A nanobody against a ribosomal protein acetyltransferase

A leucine on one of the target's helices lay at the heart of this site, where the binder's loops converged from several sides. The target was the [ribosomal protein bS18]-alanine N-acetyltransferase of Gemmatimonadota, and the binder was a nanobody. All structures and outcomes described here came from computation, and none was backed by experiment.

Target sequence: MMQIENDSFSVPWSATTFQGLLRRSDADMIAAEREDRLVGYAIAWTVIDQAEIGNVAIDRAARGGGMGRLLVESMVERLRLRGVRECFLEVRESNTVAQELYRSCGFEAVGRRRGYYNEPVEDALVMRLRLAETA

Starting nanobody: QVQLQESGGGLVQPGGSLRLSCTASESISRIRLAGWYRQISGKERELVARIFAISGRTDYSDSVKGRFTITRDNTKNTVYLQMNSLKRGDTAVYYCNAVVLRGNILEDIWGQGTQVTVSS

Backbone model:
Amino acid sequence: MMQIENDSFSVPWSATTFQGLLRRSDADMIAAEREDRLVGYAIAWTVIDQAEIGNVAIDRAARGGGMGRLLVESMVERLRLRGVRECFLEVRESNTVAQELYRSCGFEAVGRRRGYYNEPVEDALVMRLRLAETA
Amino acid sequence: QVQLQESGGGLVQPGGSLRLSCTASESISRIRLAGWYRQISGKERELVARIFAISGRTDYSDSVKGRFTITRDNTKNTVYLQMNSLKRGDTAVYYCNAVVLRGNILEDIWGQGTQVTVSS
């Protein structure tokens, strides 16, 4: 996941400290700790019955252990328990590793946003997961 | 206070079988990932098998595929490793690992390790 790699590694905080920096009460965060240090997180925002996963970030040292899947699966379950029916995310078109992870978690591509990312400029693939369909 | 309790290790002949168990010792909210790692003497700890609690996805190292099977009992927070067709190269300390979600925090928990020795 490009956002995971690009976003995760300027934060030497504990998960508890990082959670305290969230600006919105409608946000959910799931964090991963190792030895009292933040090594990964996922953040999502919910409006009524729809959510957007805005960031999934993993410390480079924690990669390869299934942390990305763990964060995504745990966040999706949290959102399902909140009554969310659809979840969206954006991912760099070039980030095929993250796209494959998201597809394996049930997300499917539903759109594209041209020039969405910077440094470098790149299109985003918009992906959707439907939750709370018939159980 | 939360601990993982391994059992089932021991001495076994080549070609034999063992079943390892790992149970959380206290009430924990939920296990999200459980698995087994091993440390062969003189080497780094390596993944053996793991199971993702929500999806049920399993991963195995290439060295154990087809011989080892991981399963879990969701109602007891227990994970099992069935080890068949054991080889001398499987001799190691086997560690249970779990990742548990407490509130908003995923935390690794490790067992103390159990010795598996395939007789030489």

Residues were numbered sequentially along each chain, without an antibody numbering scheme. The leucine was target L70, and its helix also presented R69, E73, E77 and R78. The nanobody's CDR1 touched L70, CDR2 lay against the helix, and CDR3 formed backbone hydrogen bonds with a neighbouring target strand at A31 and E33. Each mutant was made from the current lead, initially the starting nanobody, and compared with it.

The first mutation was I to L at position 105 in CDR3, where the isoleucine rested against target A15 and E33. It was predicted to be harmless but no improvement, and was not kept. Leucine lay along target A31, A32 and E33 instead, apparently trading one hydrophobic contact for another of similar worth.

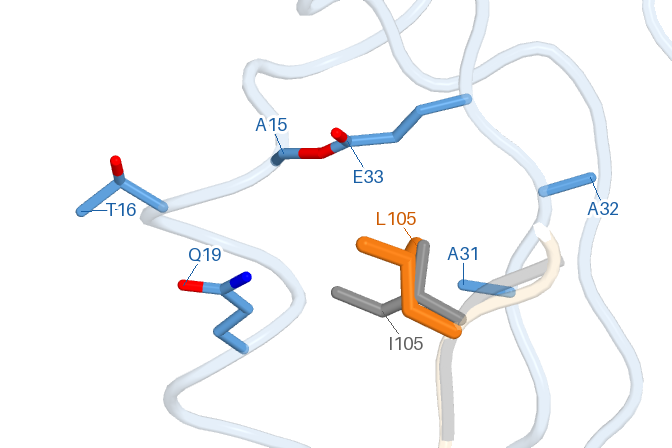
I to L at position 105 near target A15, A31, A32 and E33, with the old side chain gray, the new one orange and target residues blue. Only one of the repeated predictions is pictured each time, with dashes for its possible hydrogen bonds; the description keeps to bonds found in a majority of the models.

In CDR2, F52 leaned on target R69. A mutant with F to V at position 52 was far less likely to bind, by the model, and could not be placed reliably on the target. A flat ring can lie along an arginine side chain, and the short, branched valine probably could not replace that surface.

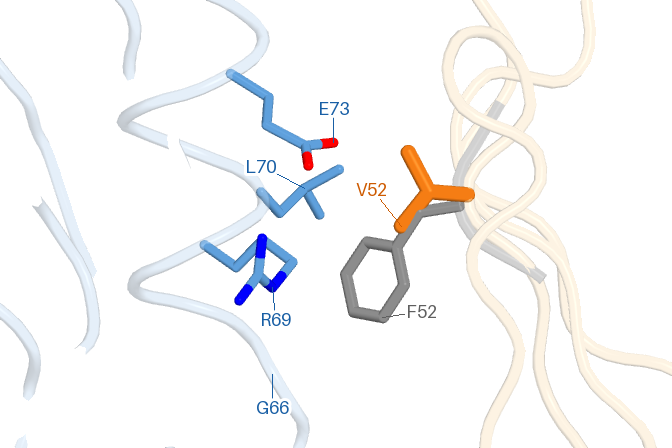
F to V at position 52, laid onto the earlier design's pose, with target G66, R69, L70 and E73.

Nearby, binder S55 made a hydrogen bond to target E73. The mutation S to R at position 55 was predicted to be harmful. Arginine formed no salt bridge with the glutamate and only grazed target C105. CDR3 picked up contacts with target M67 and Q19, but binder I54 lost target E77 and binder L101 lost target I30. The long side chain seemed to have given up a well-placed hydrogen bond and unsettled the fit.

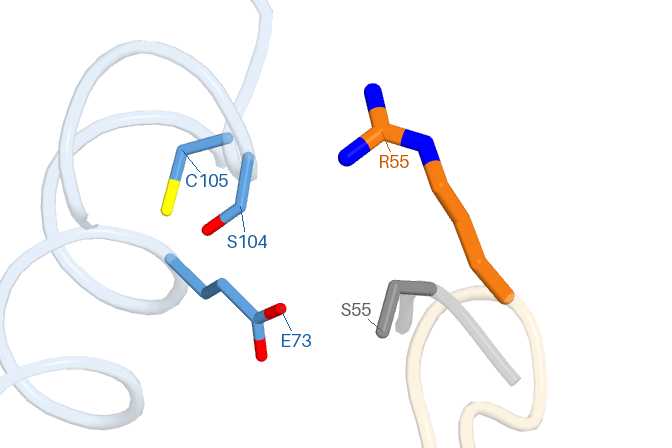
S to R at position 55, with target E73, S104 and C105.

Binder I54 sat against target E73 and E77, a helical turn apart. With I to F at position 54, the predicted harm was large, and the model found no dependable arrangement of the complex. No contacts could be read from it, though a rigid ring may have been too bulky for the space beside the helix.

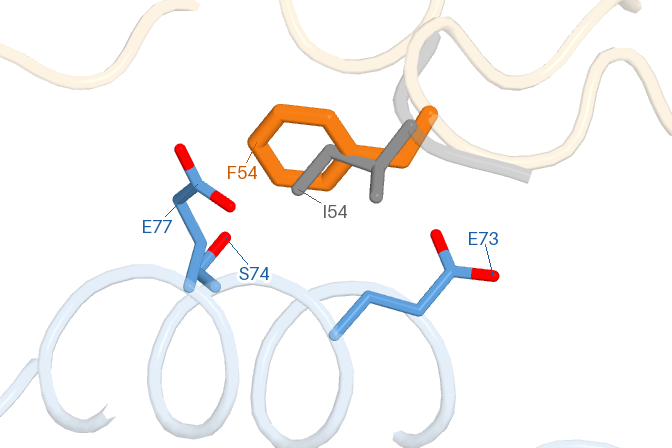
I to F at position 54, with target E73, S74 and E77.

R57 in CDR2 lay against target R69, bringing two positive charges together. Changing R to N at position 57 made the nanobody less likely to bind, by the model. Asparagine removed the charge conflict but scarcely reached R69. Arginines can stack despite their charges, and here the contact was evidently worth more than any repulsion cost.

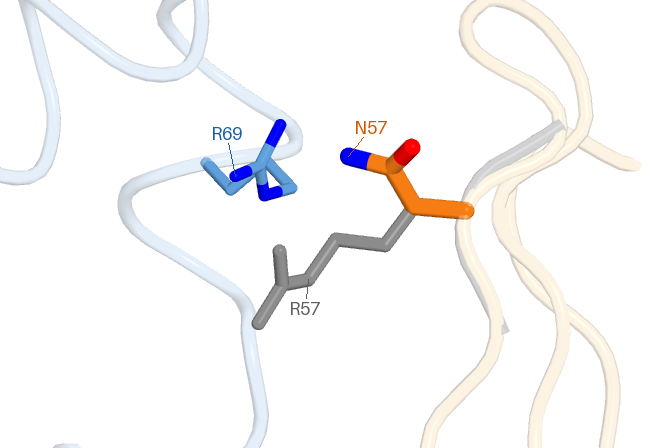
R to N at position 57, with target R69.

Another mutant carried F to H at position 52, replacing the ring that lay on target R69. It was predicted to be very harmful, and its position on the target was uncertain. Histidine is aromatic but smaller and more polar than phenylalanine, so aromaticity alone did not appear to suffice.

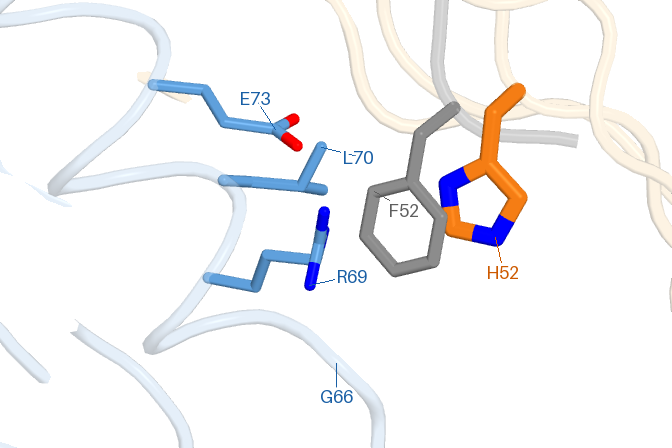
F to H at position 52, with target G66, R69, L70 and E73.

In CDR3, E107 sat close to target E33, another negative charge. The mutation E to R at position 107 was predicted to be helpful, and this mutant became the current lead. Arginine lay against E33 and formed a salt bridge with it. The likely reason was that repulsion had become attraction, with added contact, right beside the backbone hydrogen bonds to the strand.

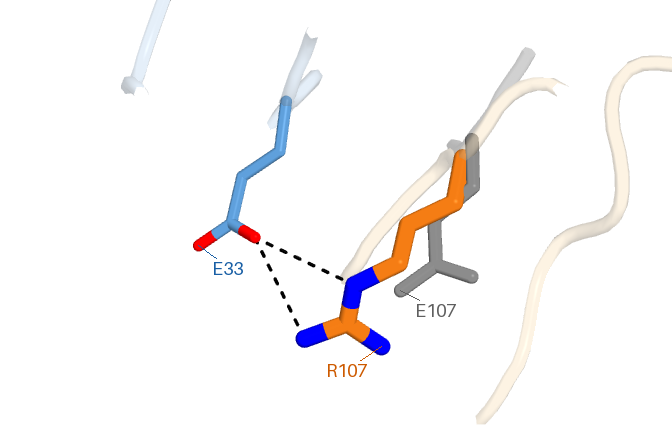
E to R at position 107, with target E33.

In this lead, binder I105 only brushed target A31 and E33. After I to V at position 105, the model judged binding about as likely as before, and isoleucine stayed. Valine touched target A15. Losing one carbon presumably mattered little to a side chain so loosely engaged.

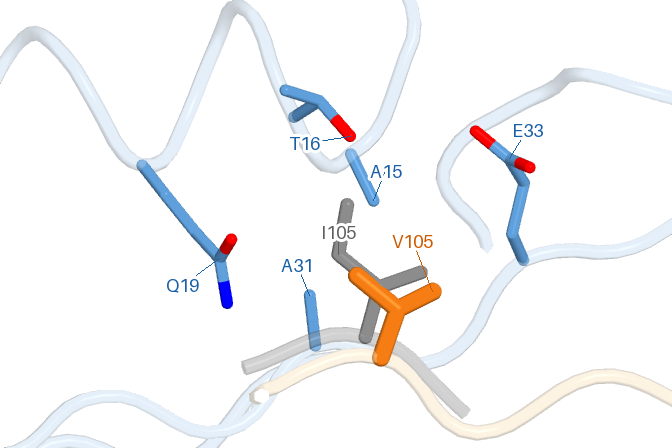
I to V at position 105, with target A15, T16, Q19, A31 and E33.

The ring of binder F52 now touched target R69, L70 and E73. Exchanging F to I at position 52 left a mutant much less likely to bind, by the model, with no trustworthy placement. Isoleucine is strongly hydrophobic, so this result, taken with valine and histidine, suggested that the ring's breadth and shape mattered.

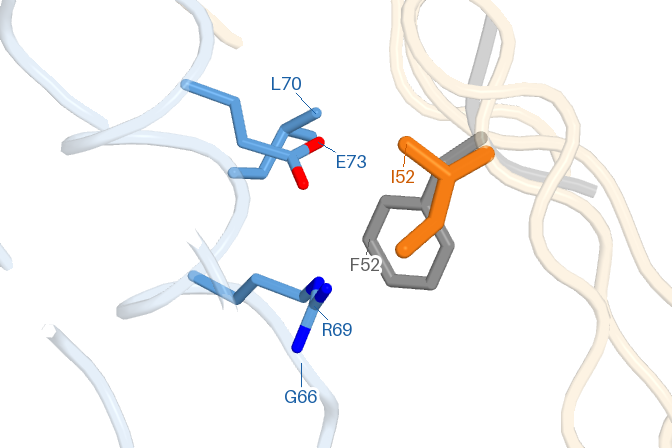
F to I at position 52, with target G66, R69, L70 and E73.

N104 in CDR3 made a backbone hydrogen bond with target A31 and a further hydrogen bond to target R78. The mutation N to D at position 104 was predicted to be neutral and was set aside. Aspartate kept the backbone bond, formed a salt bridge with R78 and gained a hydrogen bond to target Q19. The contacts did not explain the lack of benefit, although the cost of stripping water from a charge may have offset them.

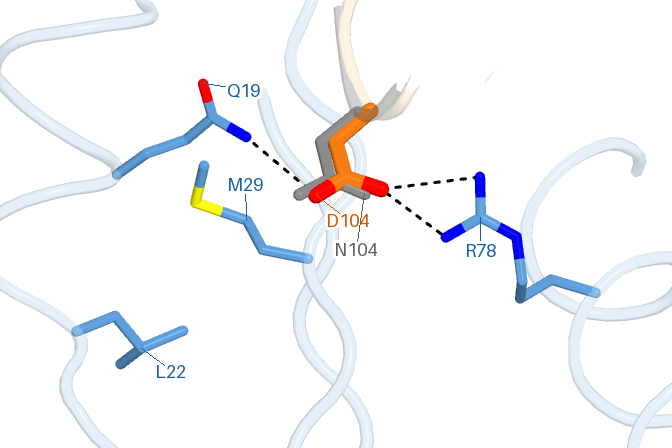
N to D at position 104, with target Q19, L22, M29 and R78.

Binder G103 offered a backbone hydrogen bond to target R78. Replacing G to E at position 103 made no clear difference to predicted binding, so glycine remained. The backbone bond moved to target Q19, which binder N104 and I105 also came to touch. The glutamate side chain found no partner, and the loop seemed merely to have swapped comparable contacts.

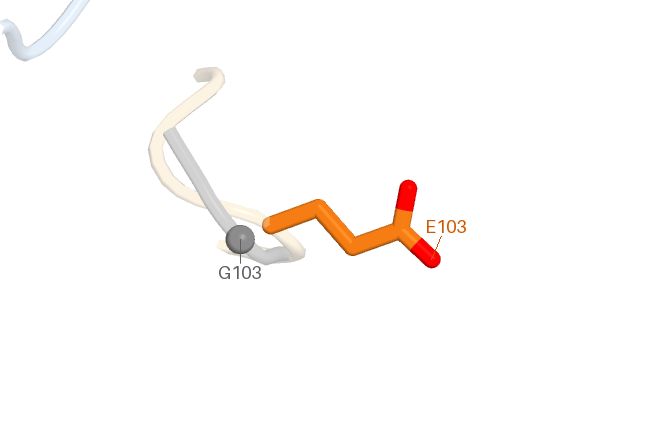
G to E at position 103, with no target residue close enough to be drawn.

Next came F to Y at position 52, where phenylalanine met target R69, L70 and E73. By the model this mutant was more likely to bind, and it became the current lead, with R107 retained. Tyrosine touched the same residues, preserving the six-membered ring that valine, histidine and isoleucine lacked. Its hydroxyl may have suited the charged surroundings, but no new hydrogen bond appeared to account for the gain.

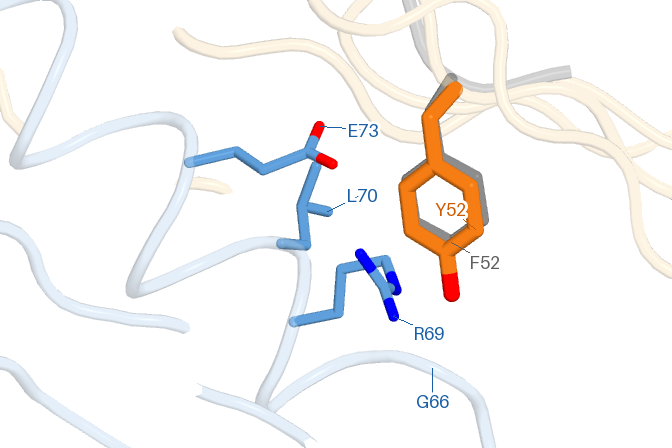
F to Y at position 52, with target G66, R69, L70 and E73.

The mutation I to V at position 105 was then repeated in this lead, where isoleucine contacted target A15 and T16. It was again predicted to be harmless, without benefit, and was not adopted. Valine retained only the A15 contact. The shifting partners of this position suggested a tolerant edge of the interface.

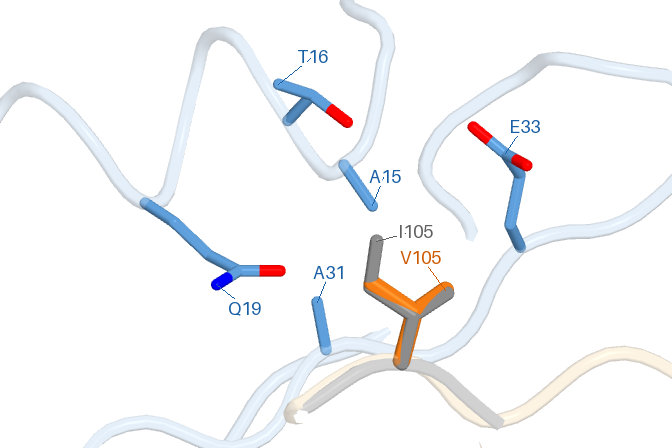
I to V at position 105 in the lead containing Y52, with target A15, T16, Q19, A31 and E33.

Binder S55 still held its hydrogen bond to target E73. For S to D at position 55, the prediction was a harmful effect. Aspartate put a negative charge beside E73. Although binder R32 gained a salt bridge with target E77, CDR2 loosened: Y52, I54 and R57 lost their contacts with target E73, E77 and R69, respectively. Since arginine had also fared worse, a small, neutral hydrogen-bond donor appeared to suit this position.

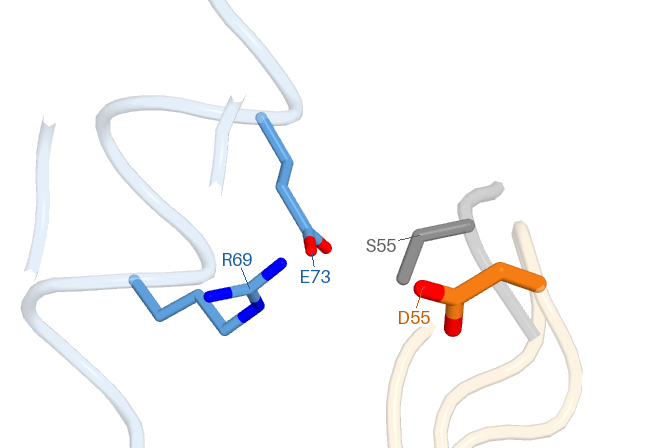
S to D at position 55, with target R69 and E73.

In CDR1, L33 rested on target L70. The mutation L to A at position 33 was predicted to be helpful, and the mutant became the current lead. Alanine still touched L70, while binder R32 lost that contact and binder Y52 lost target E73. Fewer contacts did not readily explain a gain, but the smaller side chain may have eased crowding around L70.

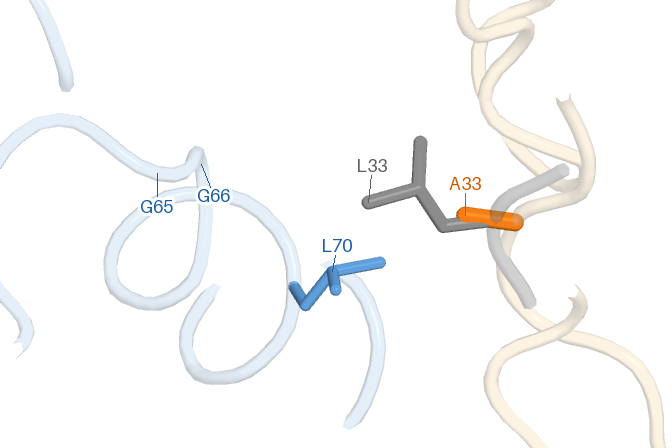
L to A at position 33, with target G65, G66 and L70.

That mutant was the best design overall, carrying A33, Y52 and R107. By the model it was far more likely to bind than the starting nanobody, and its interface was predicted with confidence.

Final nanobody: QVQLQESGGGLVQPGGSLRLSCTASESISRIRAAGWYRQISGKERELVARIYAISGRTDYSDSVKGRFTITRDNTKNTVYLQMNSLKRGDTAVYYCNAVVLRGNILRDIWGQGTQVTVSS

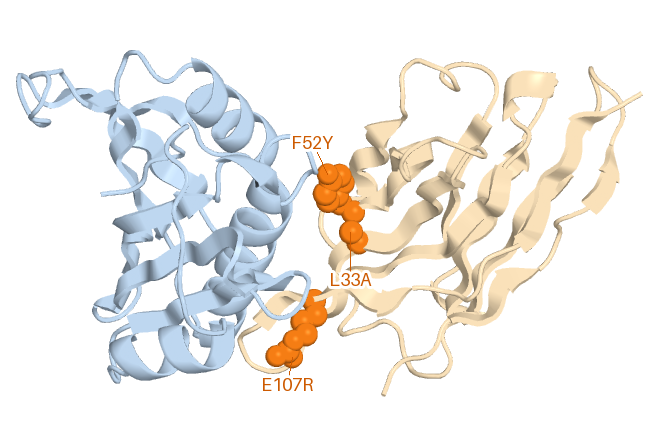
The final complex, with the target pale blue, the binder pale orange and the side chains that differ from the start as orange spheres.

The predictions favored a binder that surrounded target L70 while pairing with the adjacent strand. Binder A33, Y52, V99 and L106 covered the leucine. L106 also touched target I30, A32 and L71, and together with N104 it supplied the backbone bonds to the strand. Binder R50 bonded to the backbone of target G65, and binder D108 formed a salt bridge with target R34. R50, V99, L106 and D108 were never varied, so their importance was inferred from contacts alone.

Along the helix, the predictions favored a six-membered aromatic ring at binder position 52, preferably tyrosine, with isoleucine at 54, serine at 55 to bond with target E73, and arginine at 57 against target R69. They preferred alanine to leucine at binder position 33, and arginine at 107 opposite target E33. Binder positions 103 to 105 tolerated the changes tried without gaining from them. The choices to avoid were an aliphatic residue or histidine at 52, a bulky ring at 54, either charge at 55, a short side chain at 57 and an acid at 107.